# Mutating an antibody Fv against a Deinococcus META domain-containing protein

Target, possibly a single domain of the protein: MLTLLAALSLLPGPVWSLTRITPAGRESFTLGPRLTPPSLTLSRLALPTGTLGVTGTTGCSPLKGRVTVRGAAVRFTVLNAGTTERCPDHALGLREDFLRLLSGATRSEVRDQTLILSGAAGELVFTRRSAGPRGP

Starting Fv, numbered sequentially along each chain: VH: EVQLVESGGGLVQPGGSLRLSCAASGFTLSKYRMHWVRQAPGKGLEWVASILTKYGRPSYADSVKGRFTISADTSKNTAYLQMNSLRAEDTAVYYCARDDLPKGTPYGPDAMSYWGQGTLVTVSS VL: DIQMTQSPSSLSASVGDRVTITCRASQSIDDYLAWYQQKPGKAPKLLIYSASTLQSGVPSRFSGSRSGTDFTLTISSLQPEDFATYYCQQDLNYPLTFGQGTKVEIK

This is the structural model for those sequences.
Amino acid sequence: MLTLLAALSLLPGPVWSLTRITPAGRESFTLGPRLTPPSLTLSRLALPTGTLGVTGTTGCSPLKGRVTVRGAAVRFTVLNAGTTERCPDHALGLREDFLRLLSGATRSEVRDQTLILSGAAGELVFTRRSAGPRGP
Amino acid sequence: EVQLVESGGGLVQPGGSLRLSCAASGFTLSKYRMHWVRQAPGKGLEWVASILTKYGRPSYADSVKGRFTISADTSKNTAYLQMNSLRAEDTAVYYCARDDLPKGTPYGPDAMSYWGQGTLVTVSS
Amino acid sequence: DIQMTQSPSSLSASVGDRVTITCRASQSIDDYLAWYQQKPGKAPKLLIYSASTLQSGVPSRFSGSRSGTDFTLTISSLQPEDFATYYCQQDLNYPLTFGQGTKVEIK
Repeated sequence: MLTLLAALSLLPGPVWSLTRITPAGRESFTLGPRLTPPSLTLSRLALPTGTLGVTGTTGCSPLKGRVTVRGAAVRFTVLNAGTTERCPDHALGLREDFLRLLSGATRSEVRDQTLILSGAAGELVFTRRSAGPRGP
Repeated sequence: EVQLVESGGGLVQPGGSLRLSCAASGFTLSKYRMHWVRQAPGKGLEWVASILTKYGRPSYADSVKGRFTISADTSKNTAYLQMNSLRAEDTAVYYCARDDLPKGTPYGPDAMSYWGQGTLVTVSS
Repeated sequence: DIQMTQSPSSLSASVGDRVTITCRASQSIDDYLAWYQQKPGKAPKLLIYSASTLQSGVPSRFSGSRSGTDFTLTISSLQPEDFATYYCQQDLNYPLTFGQGTKVEIK
């Protein structure tokens, strides 16, 4: 089992695309093909040890932030989540819940192709996208 | 316990205006998408307008764009349809409707599960 | 715009018959389709959402299915209270659009 920090020892890191969201007290929702998944890319910056840069998308707007990582413990700070001008109606609710659960996440777990972020607000499950052209 | 009650229909001359109200109870208006759907006498259902009330995002049918305005007053838990420059072809029963699911969750397909009783608008010379 | 074409426009059937109503979307709408029942003088009532999910309180004789852009509402054993007009509706893209309706008459 790898920590989030150890899994991102090489830059740039993999793209983590949201595949399942479970807000606290509600049923899990698996993203279907008609929703553009929120995504994260984590990168090392010239910052204190254990702080990573966050870039990605909310599914309909760009996302920029930081994450402080200490073992399995995490704390995300969203610096910019863009505007909703280009968000279709059905993407707005997902963006709102994604940002809320991301900002409320306190734990991380990385298993092979899966990143799980969790906290009192709920759980986000991401799948790693292809890292690049490294064929068989 | 969810209820929607339309009001404000009536007889109006072409070129006139009316404001329809949809008073909501049993739920918080700001969490849902609201719709106006009309039905001319002897005809089918026609979507008129929707509003995603939390974000104030309206959408309109082409036949009413520029003439009708959908809005919501969350303090009164009421949606509105301001209808201007009315035409004979706007004559219909107007229903307000709410989506089944809150627009925060779940994120999948939805449908208009709650409807009011309708209010008649007649546009006649 | 996404056009929804229902067939037939009307039908007559006997109590106990299996009734099938179809609705075709002019482009892919995934499962963003609902079916409504409307009786004379009443507001529409939701029967099916997400193409095949039965709304709470709707009798199990109603079912919905999808094959590509073709959608089907089935009443497995028609009852006297099922005399009504039925509408399909897509909710993928604005403008939201209804089919023209299918009137079911009981012989």

All structures were generated by modelling, and their effects on binding were predicted rather than measured.

## Heavy K103L

This mutation reduced predicted binding relative to the starting design. It exchanged a charged CDR-H3 side chain for a hydrophobic one, but neither Fv docked reliably, so no contact could explain the difference.

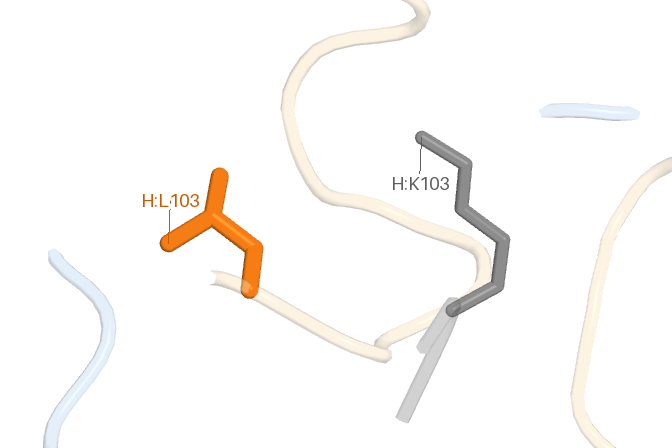
Heavy K103L, old binder overlaid on the new pose, with the old side chain gray, the new one orange and no target residue (otherwise blue) near enough to draw. Only one of the repeated predictions is pictured each time, with dashes for its possible hydrogen bonds; the text counts only contacts that most of the models share.

## Heavy R57K, K103Q, Y107L and light L92I

With these mutations in CDR-H2, H3 and L3, expected affinity decreased. The binding mode stayed uncertain, leaving the cause unknown, and the starting sequence remained the working design.

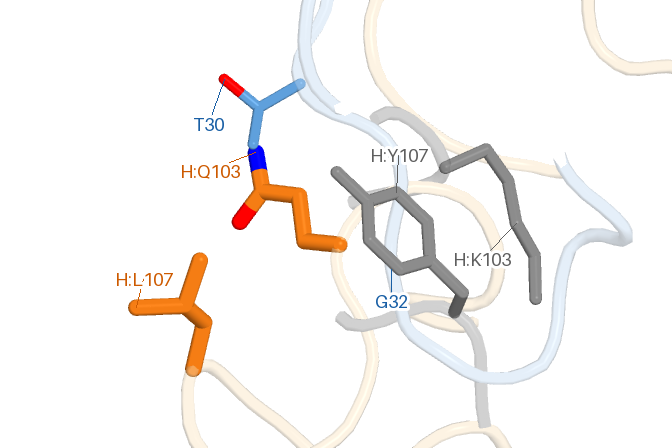
Heavy Y107L and K103Q near target T30 and G32, old binder overlaid on the new pose.

## Heavy L101K and light D30S

According to the prediction, this pair made the binder better at holding the target. A credible pose emerged, in which light S30 in CDR-L1 grazed target R34 and heavy K101 in CDR-H3 had no lasting partner. Such sparse contacts did not explain the gain. The mutant became the working design.

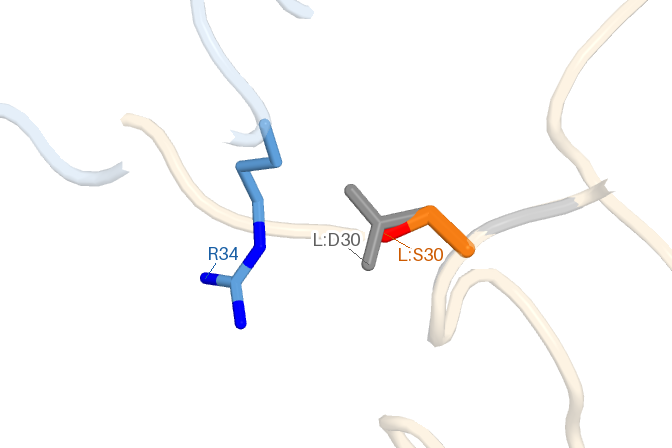
Light D30S beside target R34, old binder overlaid on the new pose.

## Heavy P106R

This mutant's predicted affinity fell below that of the working design. Heavy P106 in CDR-H3 had rested against target F29, whereas the arginine mutant could not be placed reliably. Proline restricts the backbone and may have steadied this version of the loop.

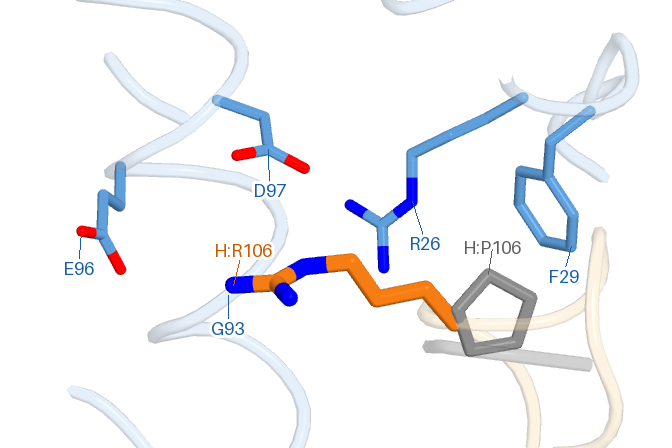
Heavy P106R with target R26, F29, G93, E96 and D97.

## Heavy R57A

The computed effect on binding was strongly unfavorable. Heavy R57 in CDR-H2 had formed a salt bridge with target D89, hydrogen-bonded to the backbone of target T84 and C87, and leaned on target L92. Alanine lacks the necessary reach, charge and side-chain donors, which probably explains why the pose became uncertain.

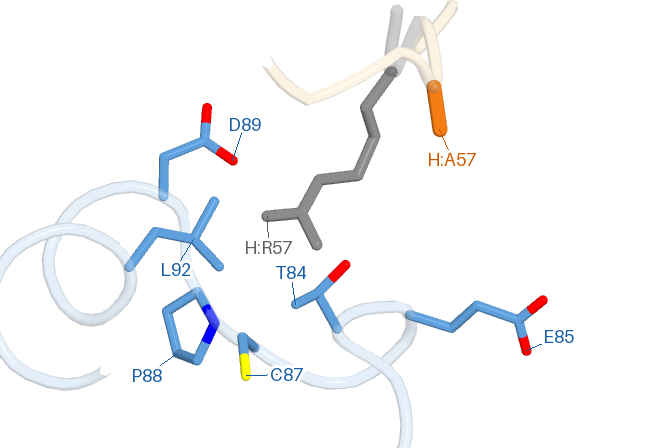
Heavy R57A laid onto the earlier pose, near target T84, C87, D89 and L92.

## Heavy R33I, T53S, P106S and D110G

These mutations greatly reduced predicted binding and left no dependable pose. Heavy R33 in CDR-H1 had made a salt bridge with target D89, which isoleucine cannot do, and heavy P106 had touched target F29. Heavy T53 and D110 had lacked stable partners. No single mutation could be blamed.

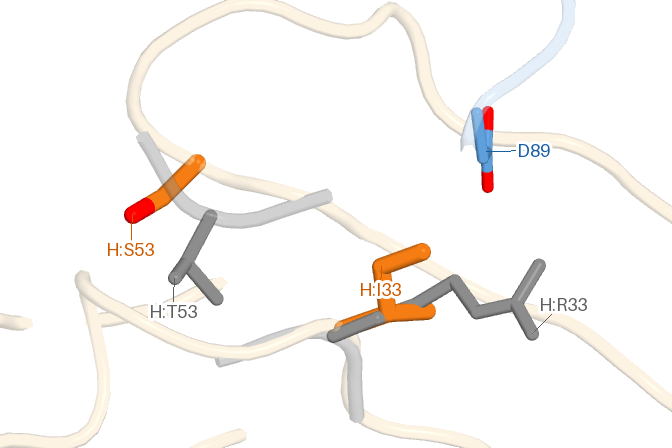
Heavy R33I and T53S laid onto the earlier pose, near target D89.

## Heavy L52I

With this mutation, expected affinity dropped sharply. Heavy L52 in CDR-H2 had nestled against target D89 and L92, and the mutant lost that well-defined pose. Isoleucine is the same size but branches nearer the backbone, so shape may have mattered in this setting.

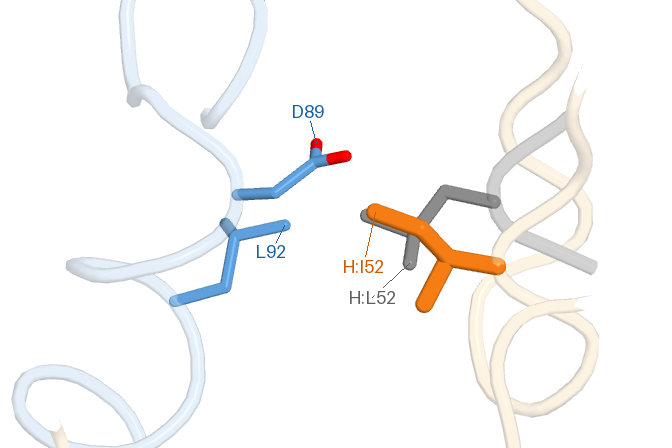
Heavy L52I beside target D89 and L92.

## Heavy R33W

The prediction made this mutant much worse at holding the target. Tryptophan replaced the arginine paired with target D89, and docking became unreliable. A bulky neutral ring was apparently a poor substitute for a positive charge beside that carboxylate.

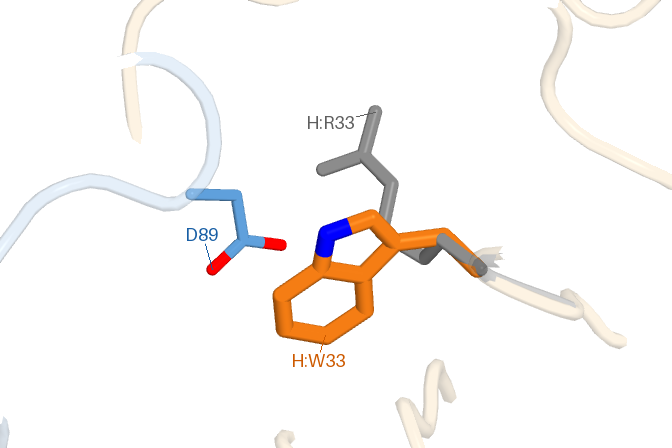
Heavy R33W laid onto the earlier pose, near target D89.

## Heavy Y55F, R57I, Y107S and light L92D

This mutant's modelled affinity lay far below the working design's, with no settled pose. Besides removing heavy R57, it deleted the heavy Y55 hydroxyl that had bonded to target E96. Heavy Y107 had hydrogen-bonded to target D97 and covered target I21, F29, G93 and L94, a surface too broad for serine. Light L92 had only brushed target H90. The heavy-chain losses plausibly acted together.

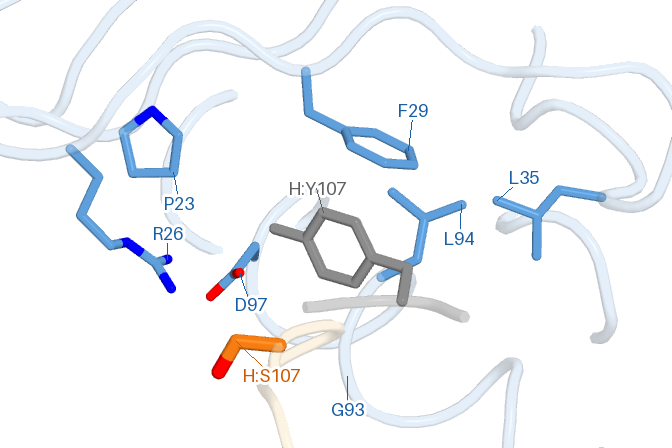
Heavy Y107S laid onto the earlier pose, near target F29, G93, L94 and D97.

## Heavy P58T

The predicted effect on binding was favorable, and the mutation was carried forward. Neither residue at this CDR-H2 position held a steady contact with the target. Replacing proline may have let neighboring heavy R57 settle better, although its listed partners stayed the same.

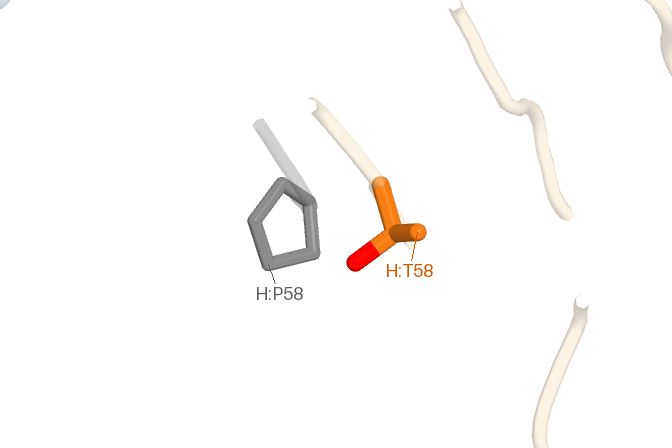
Heavy P58T, with no target residue close enough to draw.

## Heavy Y55D, R57Y, T105W and light Y32T

This combination lowered predicted binding steeply, and the pose became doubtful. It removed the heavy R57 charge and put an acid where heavy Y55 had met acidic target E96. Heavy T105 had touched target F29, while light Y32 had lain against target R34 and hydrogen-bonded to target H90. Charge mismatch and lost aromatic packing were both possible causes.

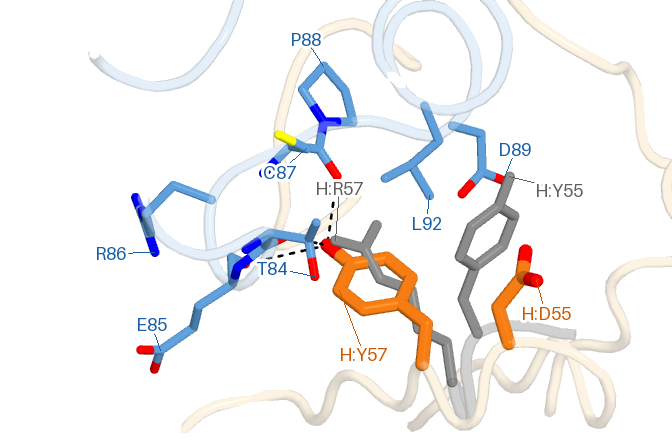
Heavy R57Y and Y55D near target T84, C87, D89 and L92.

## Heavy R33I and T53S

With this pair, expected affinity decreased greatly. Heavy I33 still touched target D89 but could not form the salt bridge, and heavy position 53 remained out of contact. Light D31 also lost its salt bridge to target R34, while light Y32 and S50 gained hydrogen bonds to that residue. Together with heavy R33W, this suggested that position 33 needed its charge.

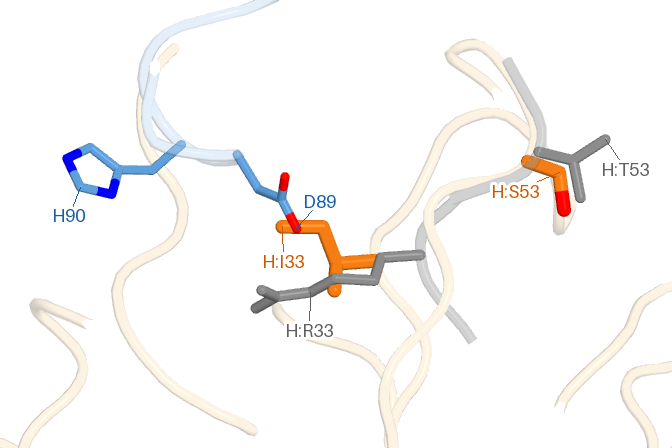
Heavy R33I and T53S near target D89 and H90.

## Heavy Y55E and light Y94H

According to the prediction, this mutant held the target less well. Heavy E55 stayed against target L92 but lost the hydrogen bond to target E96, and the heavy K54 salt bridge to that glutamate vanished too, possibly through repulsion between the acids. In CDR-L3, light Y94 had hydrogen-bonded to target D89, which the shorter histidine scarcely reached.

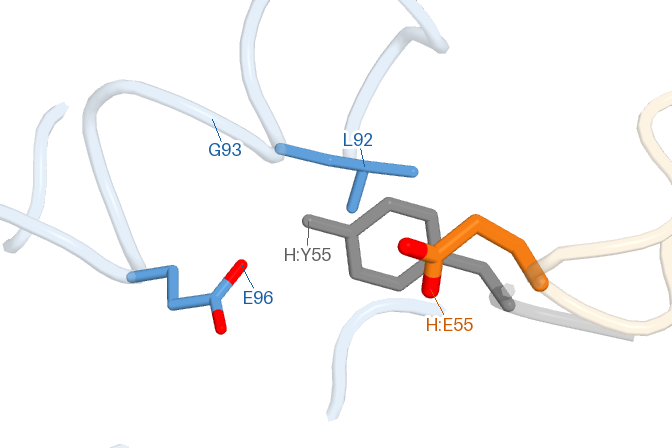
Heavy Y55E with target L92, G93 and E96.

## Heavy R57K, Y107F and light S50T, Y94W

Predicted affinity ended far below the working design's, and no trustworthy pose remained. Lysine kept the charge of heavy R57 but not its branched hydrogen-bonding group. Phenylalanine lacked the heavy Y107 hydroxyl suited to target R26 and D97, and tryptophan altered the light Y94 contact with target D89. Light S50 had merely skimmed target R34. Jointly, these conservative mutations may have disrupted precise polar contacts.

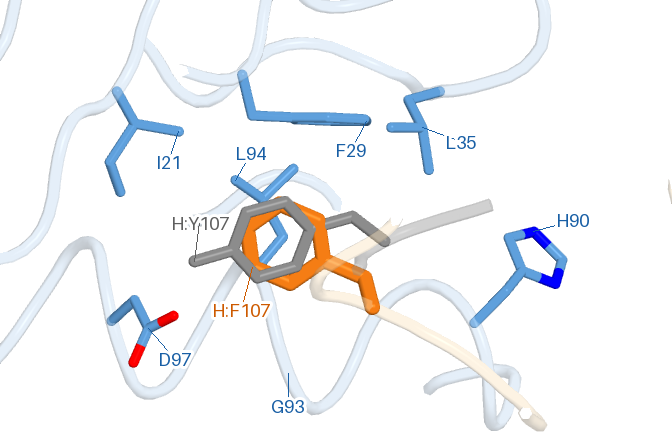
Heavy Y107F among target I21, F29, G93, L94 and D97.

## Heavy K31D, K103L, G104H and P106R

The computed effect was favorable, and this mutant became the working design. Heavy position 106 traded target F29 for packing against target D89 and H90. Heavy H104 lightly touched target R26, G93 and D97, heavy L103 grazed target G93, and heavy D31 had no steady partner. New hydrogen bonds joined the backbones of heavy G108 and target H90, and light Y32 to the backbone of target R34.

Heavy K103L and P106R had each been unfavorable alone in earlier backgrounds. Their effect therefore seemed to depend on context, perhaps a rearranged CDR-H3.

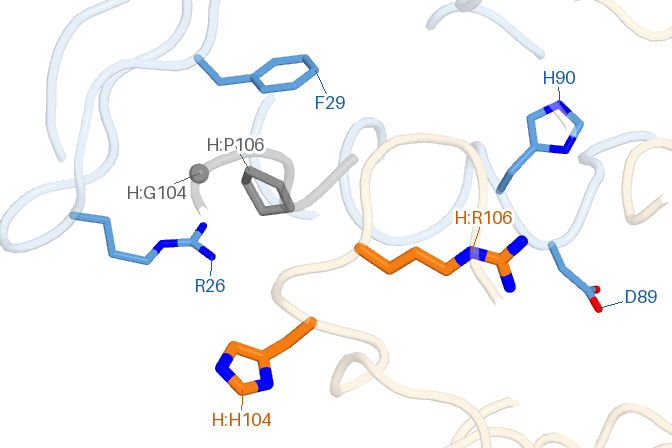
Heavy P106R and G104H with target R26, F29, D89 and H90.

## Heavy L52I, Y107S, G108F and light Y94P

These mutations reduced predicted binding. The pose shifted, and heavy S107 kept only a faint touch on target F29. Heavy F108 met target L35 but gave up the backbone bond to target H90. Light P94 lost target D89, although heavy I52 retained it. Heavy R106 left target H90 and heavy P109 left target R34. New hydrogen bonds from light Y32 and S50 to those residues apparently did not compensate.

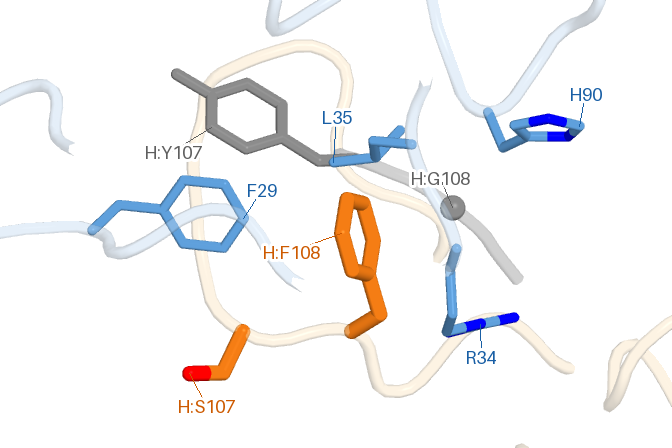
Heavy Y107S and G108F near target F29, R34, L35 and H90, old binder overlaid on the new pose.

## What the target wants from a binder

The best design carried heavy K31D, P58T, L101K, K103L, G104H and P106R with light D30S. It had a confident modelled interface and far better predicted binding than the start.

Final Fv: VH: EVQLVESGGGLVQPGGSLRLSCAASGFTLSDYRMHWVRQAPGKGLEWVASILTKYGRTSYADSVKGRFTISADTSKNTAYLQMNSLRAEDTAVYYCARDDKPLHTRYGPDAMSYWGQGTLVTVSS VL: DIQMTQSPSSLSASVGDRVTITCRASQSISDYLAWYQQKPGKAPKLLIYSASTLQSGVPSRFSGSRSGTDFTLTISSLQPEDFATYYCQQDLNYPLTFGQGTKVEIK

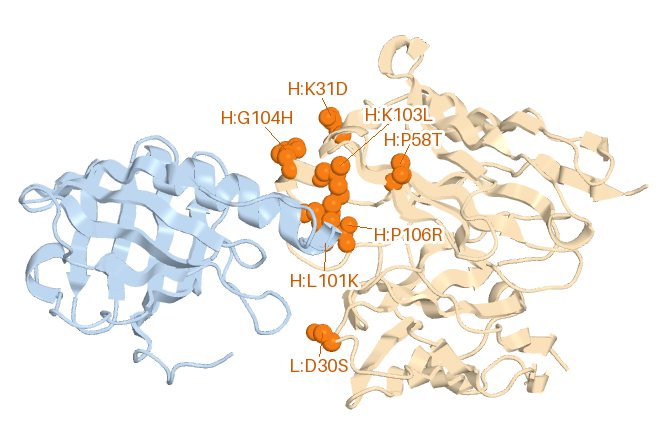
The final complex, target pale blue and binder pale orange, with side chains changed from the start as orange spheres.

The predictions favored surrounding target D89 with arginines at heavy 33 and 57, leucine at heavy 52 and tyrosine at light 94. Single mutations supported those heavy positions most directly.

Farther along the same helix, target L92 and E96 suited the ring and hydroxyl of heavy Y55, with heavy K54 supplying positive charge. Heavy Y107 combined packing on target F29, G93 and L94 with hydrogen bonds to target R26 and D97. Target H90 met heavy R106, the heavy G108 backbone and light Y32, while acidic light D31 paired with target R34. Support for these choices came from contacts and combined mutations.

The predictions argued against removing the arginines beside target D89, placing acids near target E96, shrinking the interface tyrosines, or assuming that a similar side chain would fit equally well.